# Mutating an antibody against ribosomal protein uL24

The target is large ribosomal subunit protein uL24 from Roseiflexus sp.

Target sequence: MHVKTGDEVLIITGKDRGKRGKIKEARPKEQRVIVEGLNIVKRHMKPRGPTRPGGIIEMEAPIHVSNVMLICPTCGRASRTGHRFLEETDHKGRPKKVRYCKACDAVIDE

Starting antibody Fv, with heavy (HC) and light (LC) chains each numbered sequentially: VH: QVQLVQSGAEVKKPGASVKVSCKAFGYTFTKSVIHWVRQAPGQGLEWVGWIDPKDGKTNYAQKFQGRVTMTRDTSISTAYMELSRLRSDDTAVYYCARFDAGPELKVIWGQGTMVTVSS VL: DIQMTQSPSSVSASVGDRVTIACRASESIIILLNWYQQRPGKAPQLLIYAANQLASGVPSRFSGSGSGTDFTLTINSLQPEDFATYYCQQDLDDPLTFGGGTKLEIK

All structures and binding changes here are computational predictions, not laboratory measurements.

## Design 1: LC Leu92→Asp and Asp93→Glu

What does a more acidic CDR-L3 do?

Prediction: Affinity is expected to stay about the same, so the starting design is kept. LC Asp92 forms a salt bridge with target Arg80, but leucine's backbone hydrogen bond to target Arg77 goes, perhaps an even trade. LC position 93 still only grazes Arg77.

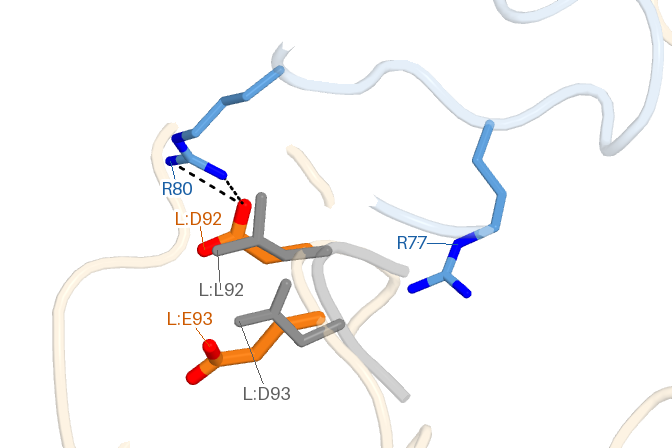
LC Leu92→Asp and Asp93→Glu near target Arg77 and Arg80, with old side chains gray, new ones orange and target residues blue. Only one of the repeated predictions is pictured each time, with dashes for its possible hydrogen bonds; the text counts only contacts that most of the models share.

## Design 2: HC Asp100→Ser and Pro103→Arg

What if CDR-H3 loses an acid and gains a base?

Prediction: Predicted affinity rises sharply, and both mutations are carried forward. The contacts hardly explain it: HC Ser100 brushes target Gly76 as well as Arg20, while HC Arg103, like the proline, only skims target Glu8 and Arg20. A less negative loop may sit more comfortably near Glu8.

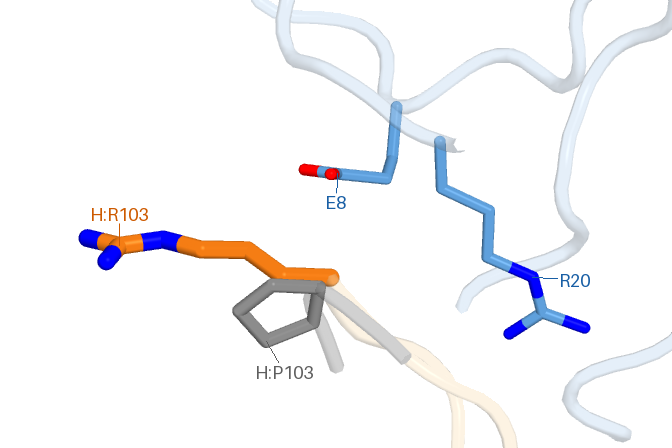
HC Pro103→Arg beside target Glu8 and Arg20.

## Design 3: HC Phe99→Trp

How does a larger ring fare at the base of CDR-H3?

Prediction: It is expected to help, making this the best design so far. Both rings lie lightly against target Cys75, Gly76 and Arg77, so tryptophan may act indirectly by supporting the loop. HC Arg103 now rests against target Gly21.

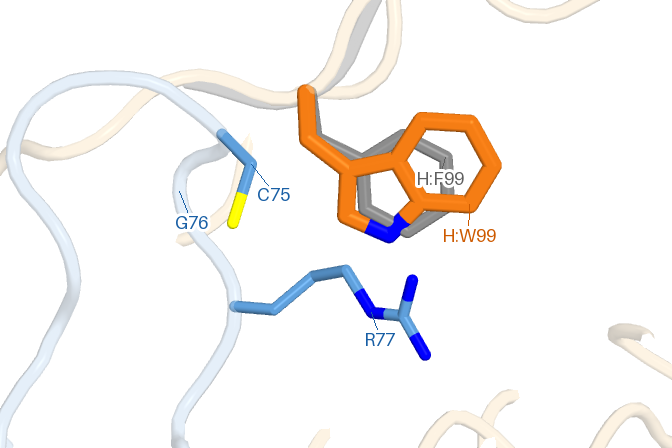
HC Phe99→Trp near target Cys75, Gly76 and Arg77.

## Design 4: LC Gln53→Asp and Leu96→Met

What about an acid in CDR-L2 with a methionine in CDR-L3?

Prediction: This design is predicted to bind much more weakly than Design 3. LC Asp53 gains a salt bridge to target Lys19 but loses glutamine's hydrogen bond to the target Arg17 backbone. LC Met96 lies against target Arg77 as leucine did, so position 53 is the likelier cause.

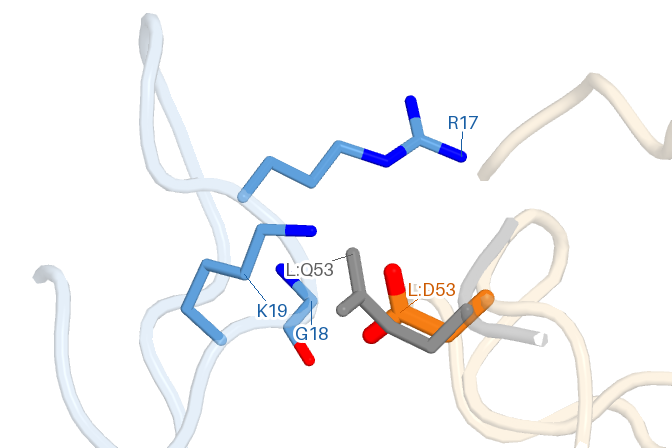
LC Gln53→Asp beside target Arg17, Gly18 and Lys19.

## Design 5: LC Ile31→Tyr

What happens with an aromatic ring in CDR-L1?

Prediction: Predicted affinity falls steeply, and isoleucine stays. LC Ile31 nestles against target Leu10, Ile12 and Arg17, a largely nonpolar patch suited to a branched aliphatic side chain. With tyrosine, the antibody cannot be placed reliably, possibly because the ring is too bulky.

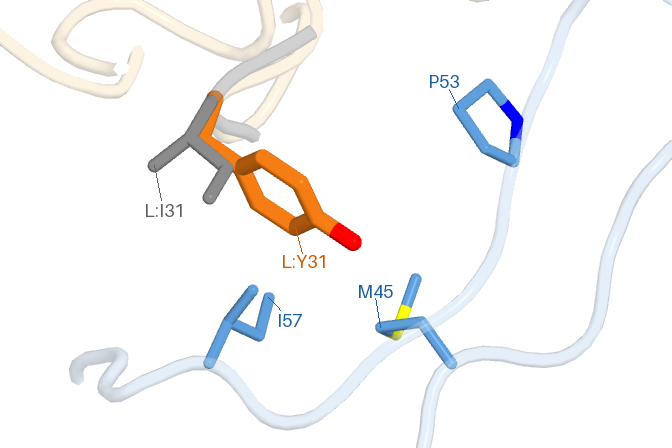
LC Ile31→Tyr with target Met45, Pro53 and Ile57, the old binder overlaid on the new pose.

## Design 6: HC Ala101→Leu and LC Asn52→Ser

What if one side chain grows in CDR-H3 while another shrinks in CDR-L2?

Prediction: The pair is expected to hurt badly and is dropped. HC Leu101 keeps alanine's contact with target Pro73 and adds Gly76, while LC Ser52 loses a faint touch on target Gly18. The HC Gly102 hydrogen bond to target Arg20 and the HC Arg103 salt bridge to target Glu8, both present in Design 3, disappear. CDR-H3 may have shifted, though neither mutation is isolated.

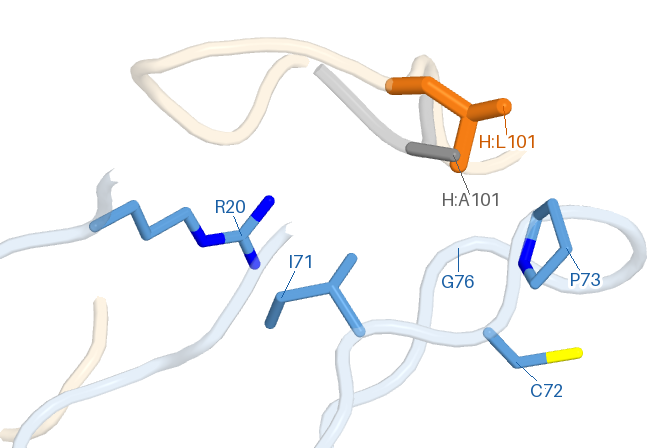
HC Ala101→Leu among target Arg20, Ile71, Cys72, Pro73 and Gly76.

## Design 7: LC Asp93→Leu

Does it matter if this CDR-L3 acid turns hydrophobic?

Prediction: Predicted affinity holds steady, and Design 3 remains the best design so far. There, LC Asp93 forms a salt bridge with target Arg80, whereas leucine merely brushes target Arg77. That bridge appears dispensable.

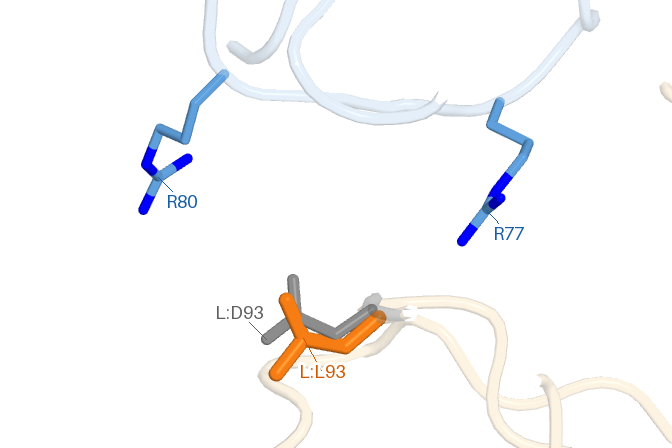
LC Asp93→Leu near target Arg77 and Arg80.

## Design 8: HC Ala101→Leu and Arg103→Pro

How does leucine at 101 combine with the original proline?

Prediction: Binding is predicted to be weaker, so neither is kept. HC Leu101 leaves target Pro73 for Ile71, and its backbone hydrogen-bonds to target Arg20 and Gly76. HC Pro103 touches target Glu8 but cannot replace arginine's salt bridge, a loss that may outweigh those gains.

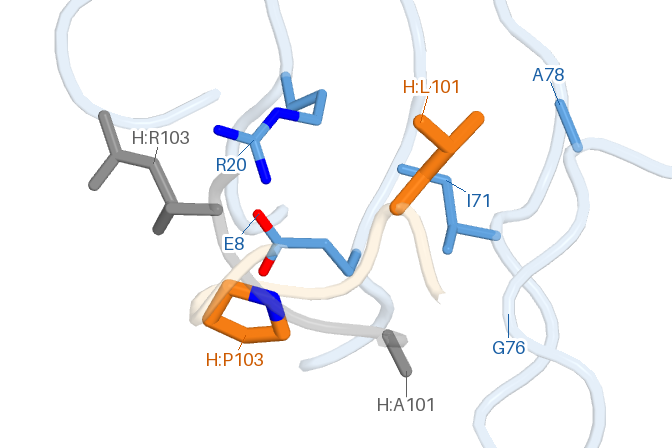
HC Ala101→Leu and Arg103→Pro with target Glu8, Arg20, Ile71 and Gly76, the old binder overlaid on the new pose.

## Design 9: LC Asp91→Tyr

What does tyrosine do in place of this CDR-L3 aspartate?

Prediction: It is expected to hurt, and aspartate stays. LC Asp91 forms a salt bridge with target Arg77, while tyrosine offers only a backbone hydrogen bond. The HC Arg103 bridge to target Glu8 also goes. Charge pairing seems to matter here.

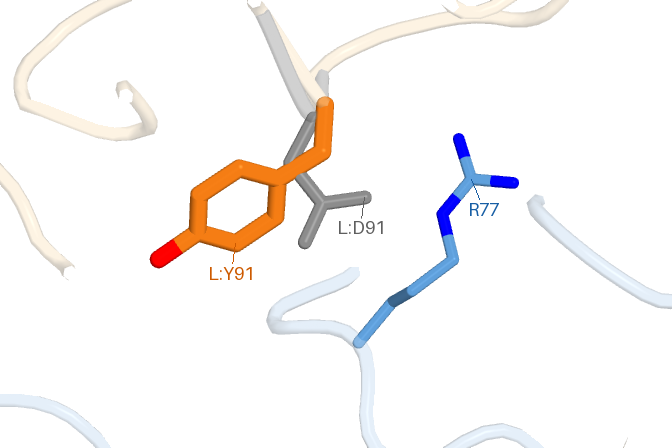
LC Asp91→Tyr beside target Arg77.

## Design 10: HC Trp99→Val and LC Asp94→Tyr

What if CDR-H3 gives up an aromatic residue and CDR-L3 gains one?

Prediction: Predicted affinity falls far below that of Design 3. HC Val99 loses tryptophan's light target contacts. LC Tyr94 leans on target Arg77 and Ala103, but without aspartate's salt bridge to Arg77. Either loss could be responsible.

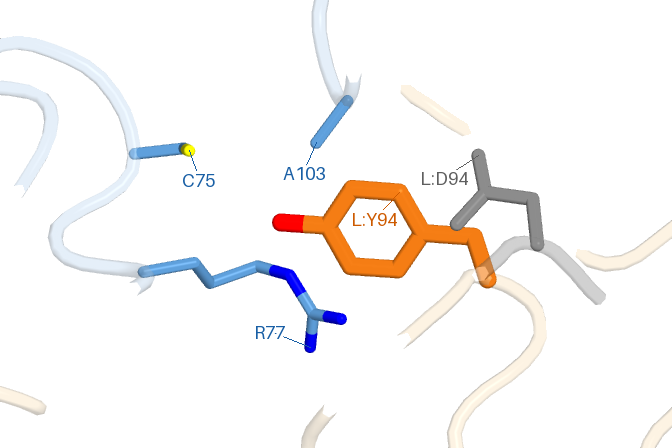
LC Asp94→Tyr near target Cys75, Arg77 and Ala103.

## Design 11: LC Leu92→Tyr

How does tyrosine fare in place of a CDR-L3 leucine?

Prediction: No real change in binding is expected, and leucine stays. LC Leu92 only skims target Arg77, while tyrosine hydrogen-bonds to target Arg80. Elsewhere, LC Ile30 loses contact with target Met69. As in Design 1, reaching Arg80 brings no net gain.

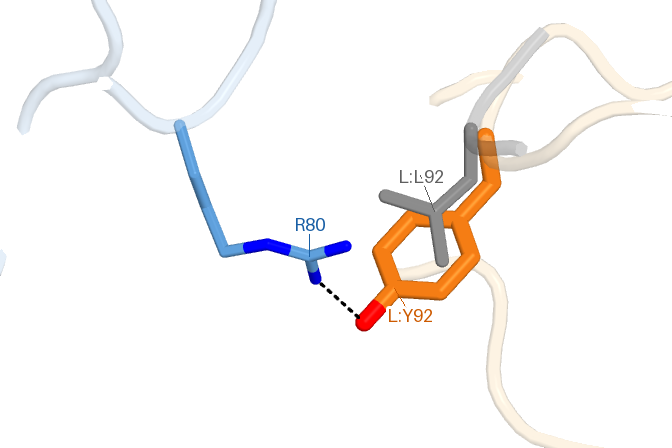
LC Leu92→Tyr beside target Arg80.

## Design 12: HC Arg103→Asp and LC Gln53→Leu

What follows a charge reversal in CDR-H3 and a nonpolar swap in CDR-L2?

Prediction: Much weaker binding is predicted, and both are discarded. No reliable arrangement of the complex emerges, so the new contacts are unknown. HC Asp103 might repel target Glu8, arginine's former partner, and the LC Leu53 side chain cannot make glutamine's hydrogen bond to target Arg17.

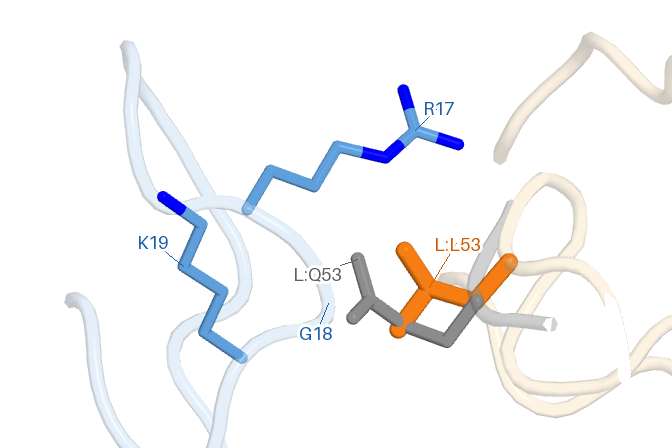
LC Gln53→Leu with target Arg17, Gly18 and Lys19.

## Design 13: LC Gln53→Asp

What does this aspartate do alone?

Prediction: It is expected to hurt greatly, enough to account for Design 4, so glutamine stays. LC Asp53 makes a salt bridge and a hydrogen bond with target Lys19, but the bond to the target Arg17 backbone is lost, as is the HC Arg103 bridge to target Glu8. Aspartate is shorter and lacks glutamine's donor amide, which may matter more than matching a nearby charge.

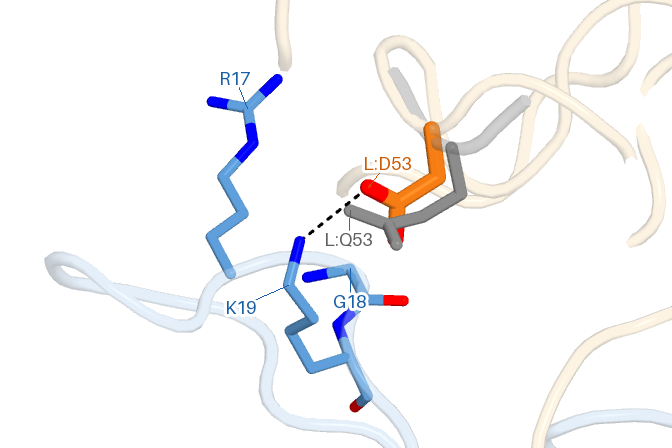
LC Gln53→Asp near target Arg17, Gly18 and Lys19.

## Design 14: HC Arg103→Pro

What if only the original proline is restored?

Prediction: Predicted affinity falls, and arginine is retained. HC Arg103 pairs with target Glu8 and rests on target Gly21, whereas proline just grazes target Glu8 and Arg20. This isolates a contribution from arginine, plausibly through its reach and charge.

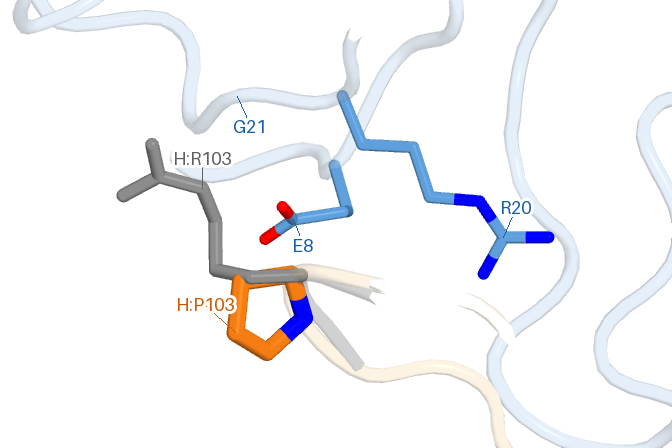
HC Arg103→Pro beside target Glu8, Arg20 and Gly21.

## Design 15: HC Trp99→Leu and Ala101→Trp

What happens when tryptophan moves along CDR-H3?

Prediction: The antibody is predicted to bind more weakly than Design 3. HC Leu99 has no lasting target contact, and HC Trp101 trades target Pro73 for Leu10 and a backbone hydrogen bond to Arg20. The loop gains bonds to target Cys75 and Gly76, but HC Val33 loses its backbone bond to target Thr74. Neither mutation can be singled out.

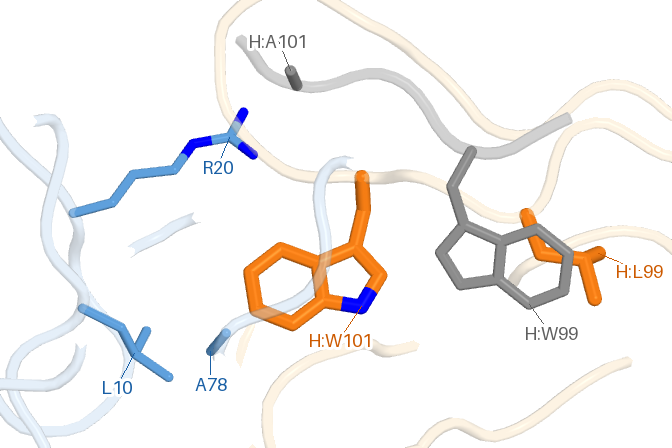
HC Ala101→Trp and Trp99→Leu with target Leu10, Arg20 and Ala78, the old binder overlaid on the new pose.

## Design 16: HC Ala101→Asn and Arg103→Pro

How does a polar residue at 101 combine with proline?

Prediction: Together they are expected to hurt, leaving Design 3 in place. HC Asn101 keeps the target Pro73 contact and adds hydrogen bonds to the backbone of target Cys72 and Pro73. These apparently do not make up for losing HC Arg103 and its bridge to target Glu8.

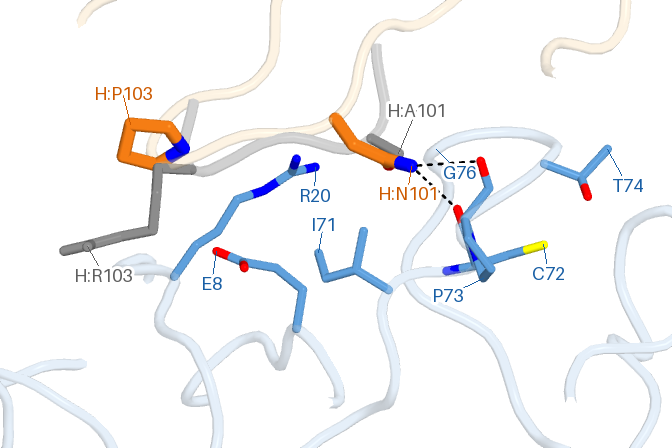
HC Ala101→Asn and Arg103→Pro near target Glu8, Arg20, Cys72 and Pro73.

## Design 17: HC Lys31→Leu and Val33→Arg

What if the positive charge in CDR-H1 moves?

Prediction: Predicted affinity falls, so both are dropped. HC Leu31 loses lysine's faint contact with target Pro73 and Thr74. HC Arg33 still meets target Cys75 but lacks valine's backbone bond to Thr74 and contact with Cys104. HC Trp50 stops packing against target Cys104, and HC Lys57 loses target Asp105, suggesting that arginine crowds its neighbors.

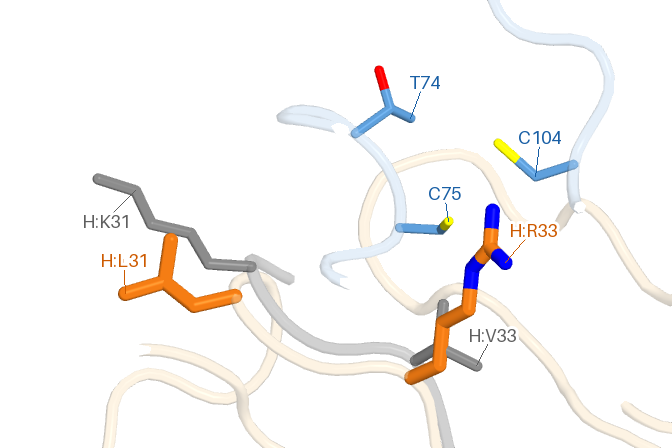
HC Val33→Arg and Lys31→Leu with target Thr74, Cys75 and Cys104, the old binder overlaid on the new pose.

## Design 18: HC Asp52→Asn and Lys106→Glu

What comes of neutralizing a CDR-H2 acid and reversing a CDR-H3 charge?

Prediction: This design is predicted to bind more tightly than Design 3, and both mutations are kept. Contacts do not explain why: HC Asn52, like aspartate, only brushes target Thr74 and Ala106, and HC position 106 has no stable target contact either way. Longer-range electrostatics or loop shape may contribute.

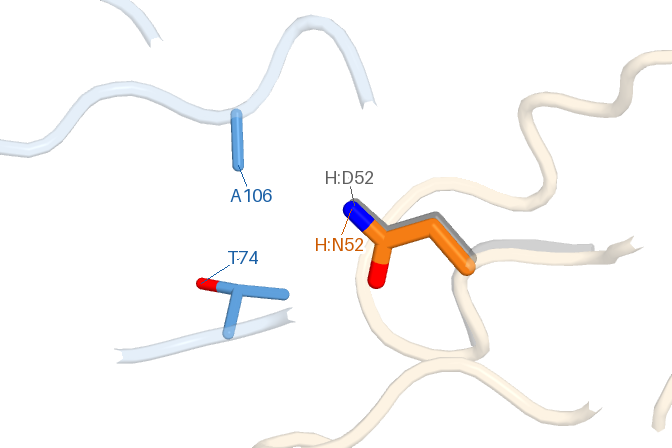
HC Asp52→Asn near target Thr74 and Ala106.

## The final design

Design 18 is the best overall and is predicted to bind far more tightly than the start. It carries HC Asp52→Asn, Phe99→Trp, Asp100→Ser, Pro103→Arg and Lys106→Glu, with the light chain unchanged.

Final sequence: VH: QVQLVQSGAEVKKPGASVKVSCKAFGYTFTKSVIHWVRQAPGQGLEWVGWINPKDGKTNYAQKFQGRVTMTRDTSISTAYMELSRLRSDDTAVYYCARWSAGRELEVIWGQGTMVTVSS VL: DIQMTQSPSSVSASVGDRVTIACRASESIIILLNWYQQRPGKAPQLLIYAANQLASGVPSRFSGSGSGTDFTLTINSLQPEDFATYYCQQDLDDPLTFGGGTKLEIK

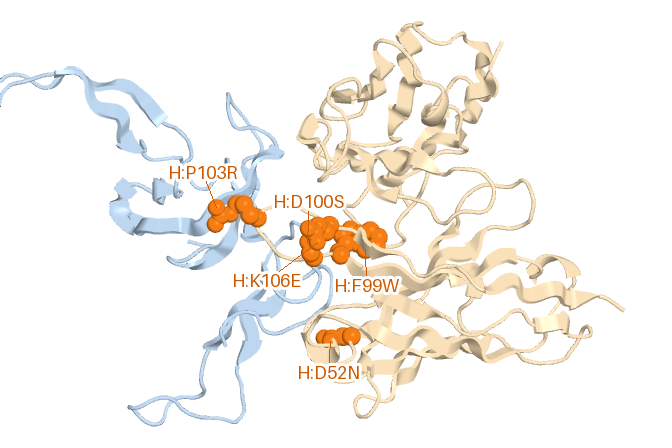
The final complex, with the target pale blue, the binder pale orange and mutated side chains as orange spheres.

## What this target wants from a binder

In CDR-H3, the predictions favor arginine at HC 103, facing target Glu8, and tryptophan at HC 99, each supported by a single mutation. They also favor HC Ser100, Asn52 and Glu106, though only as parts of pairs. Larger residues at HC 101 never improve on alanine, but always arrive with another mutation. HC Val33, Trp50 and Lys57 cover target Thr74, Cys75, Cys104 and Asp105, where a compact residue at 33 appears preferable.

On the light chain, the predictions favor keeping the aliphatic LC Ile30, Ile31 and Leu32 against target Leu10, Ile12, Met69 and Ala78. They also favor glutamine at LC 53, beside target Gly18 and Lys19, and acids facing target Arg77 at LC 91 and probably 94. LC 92 and 93 tolerate the substitutions tried.

The clearest things to avoid are tyrosine at LC 31 or 91, aspartate at LC 53 and proline at HC 103. A new salt bridge or hydrogen bond does not by itself raise predicted affinity, so weigh it against what the rest of the interface loses.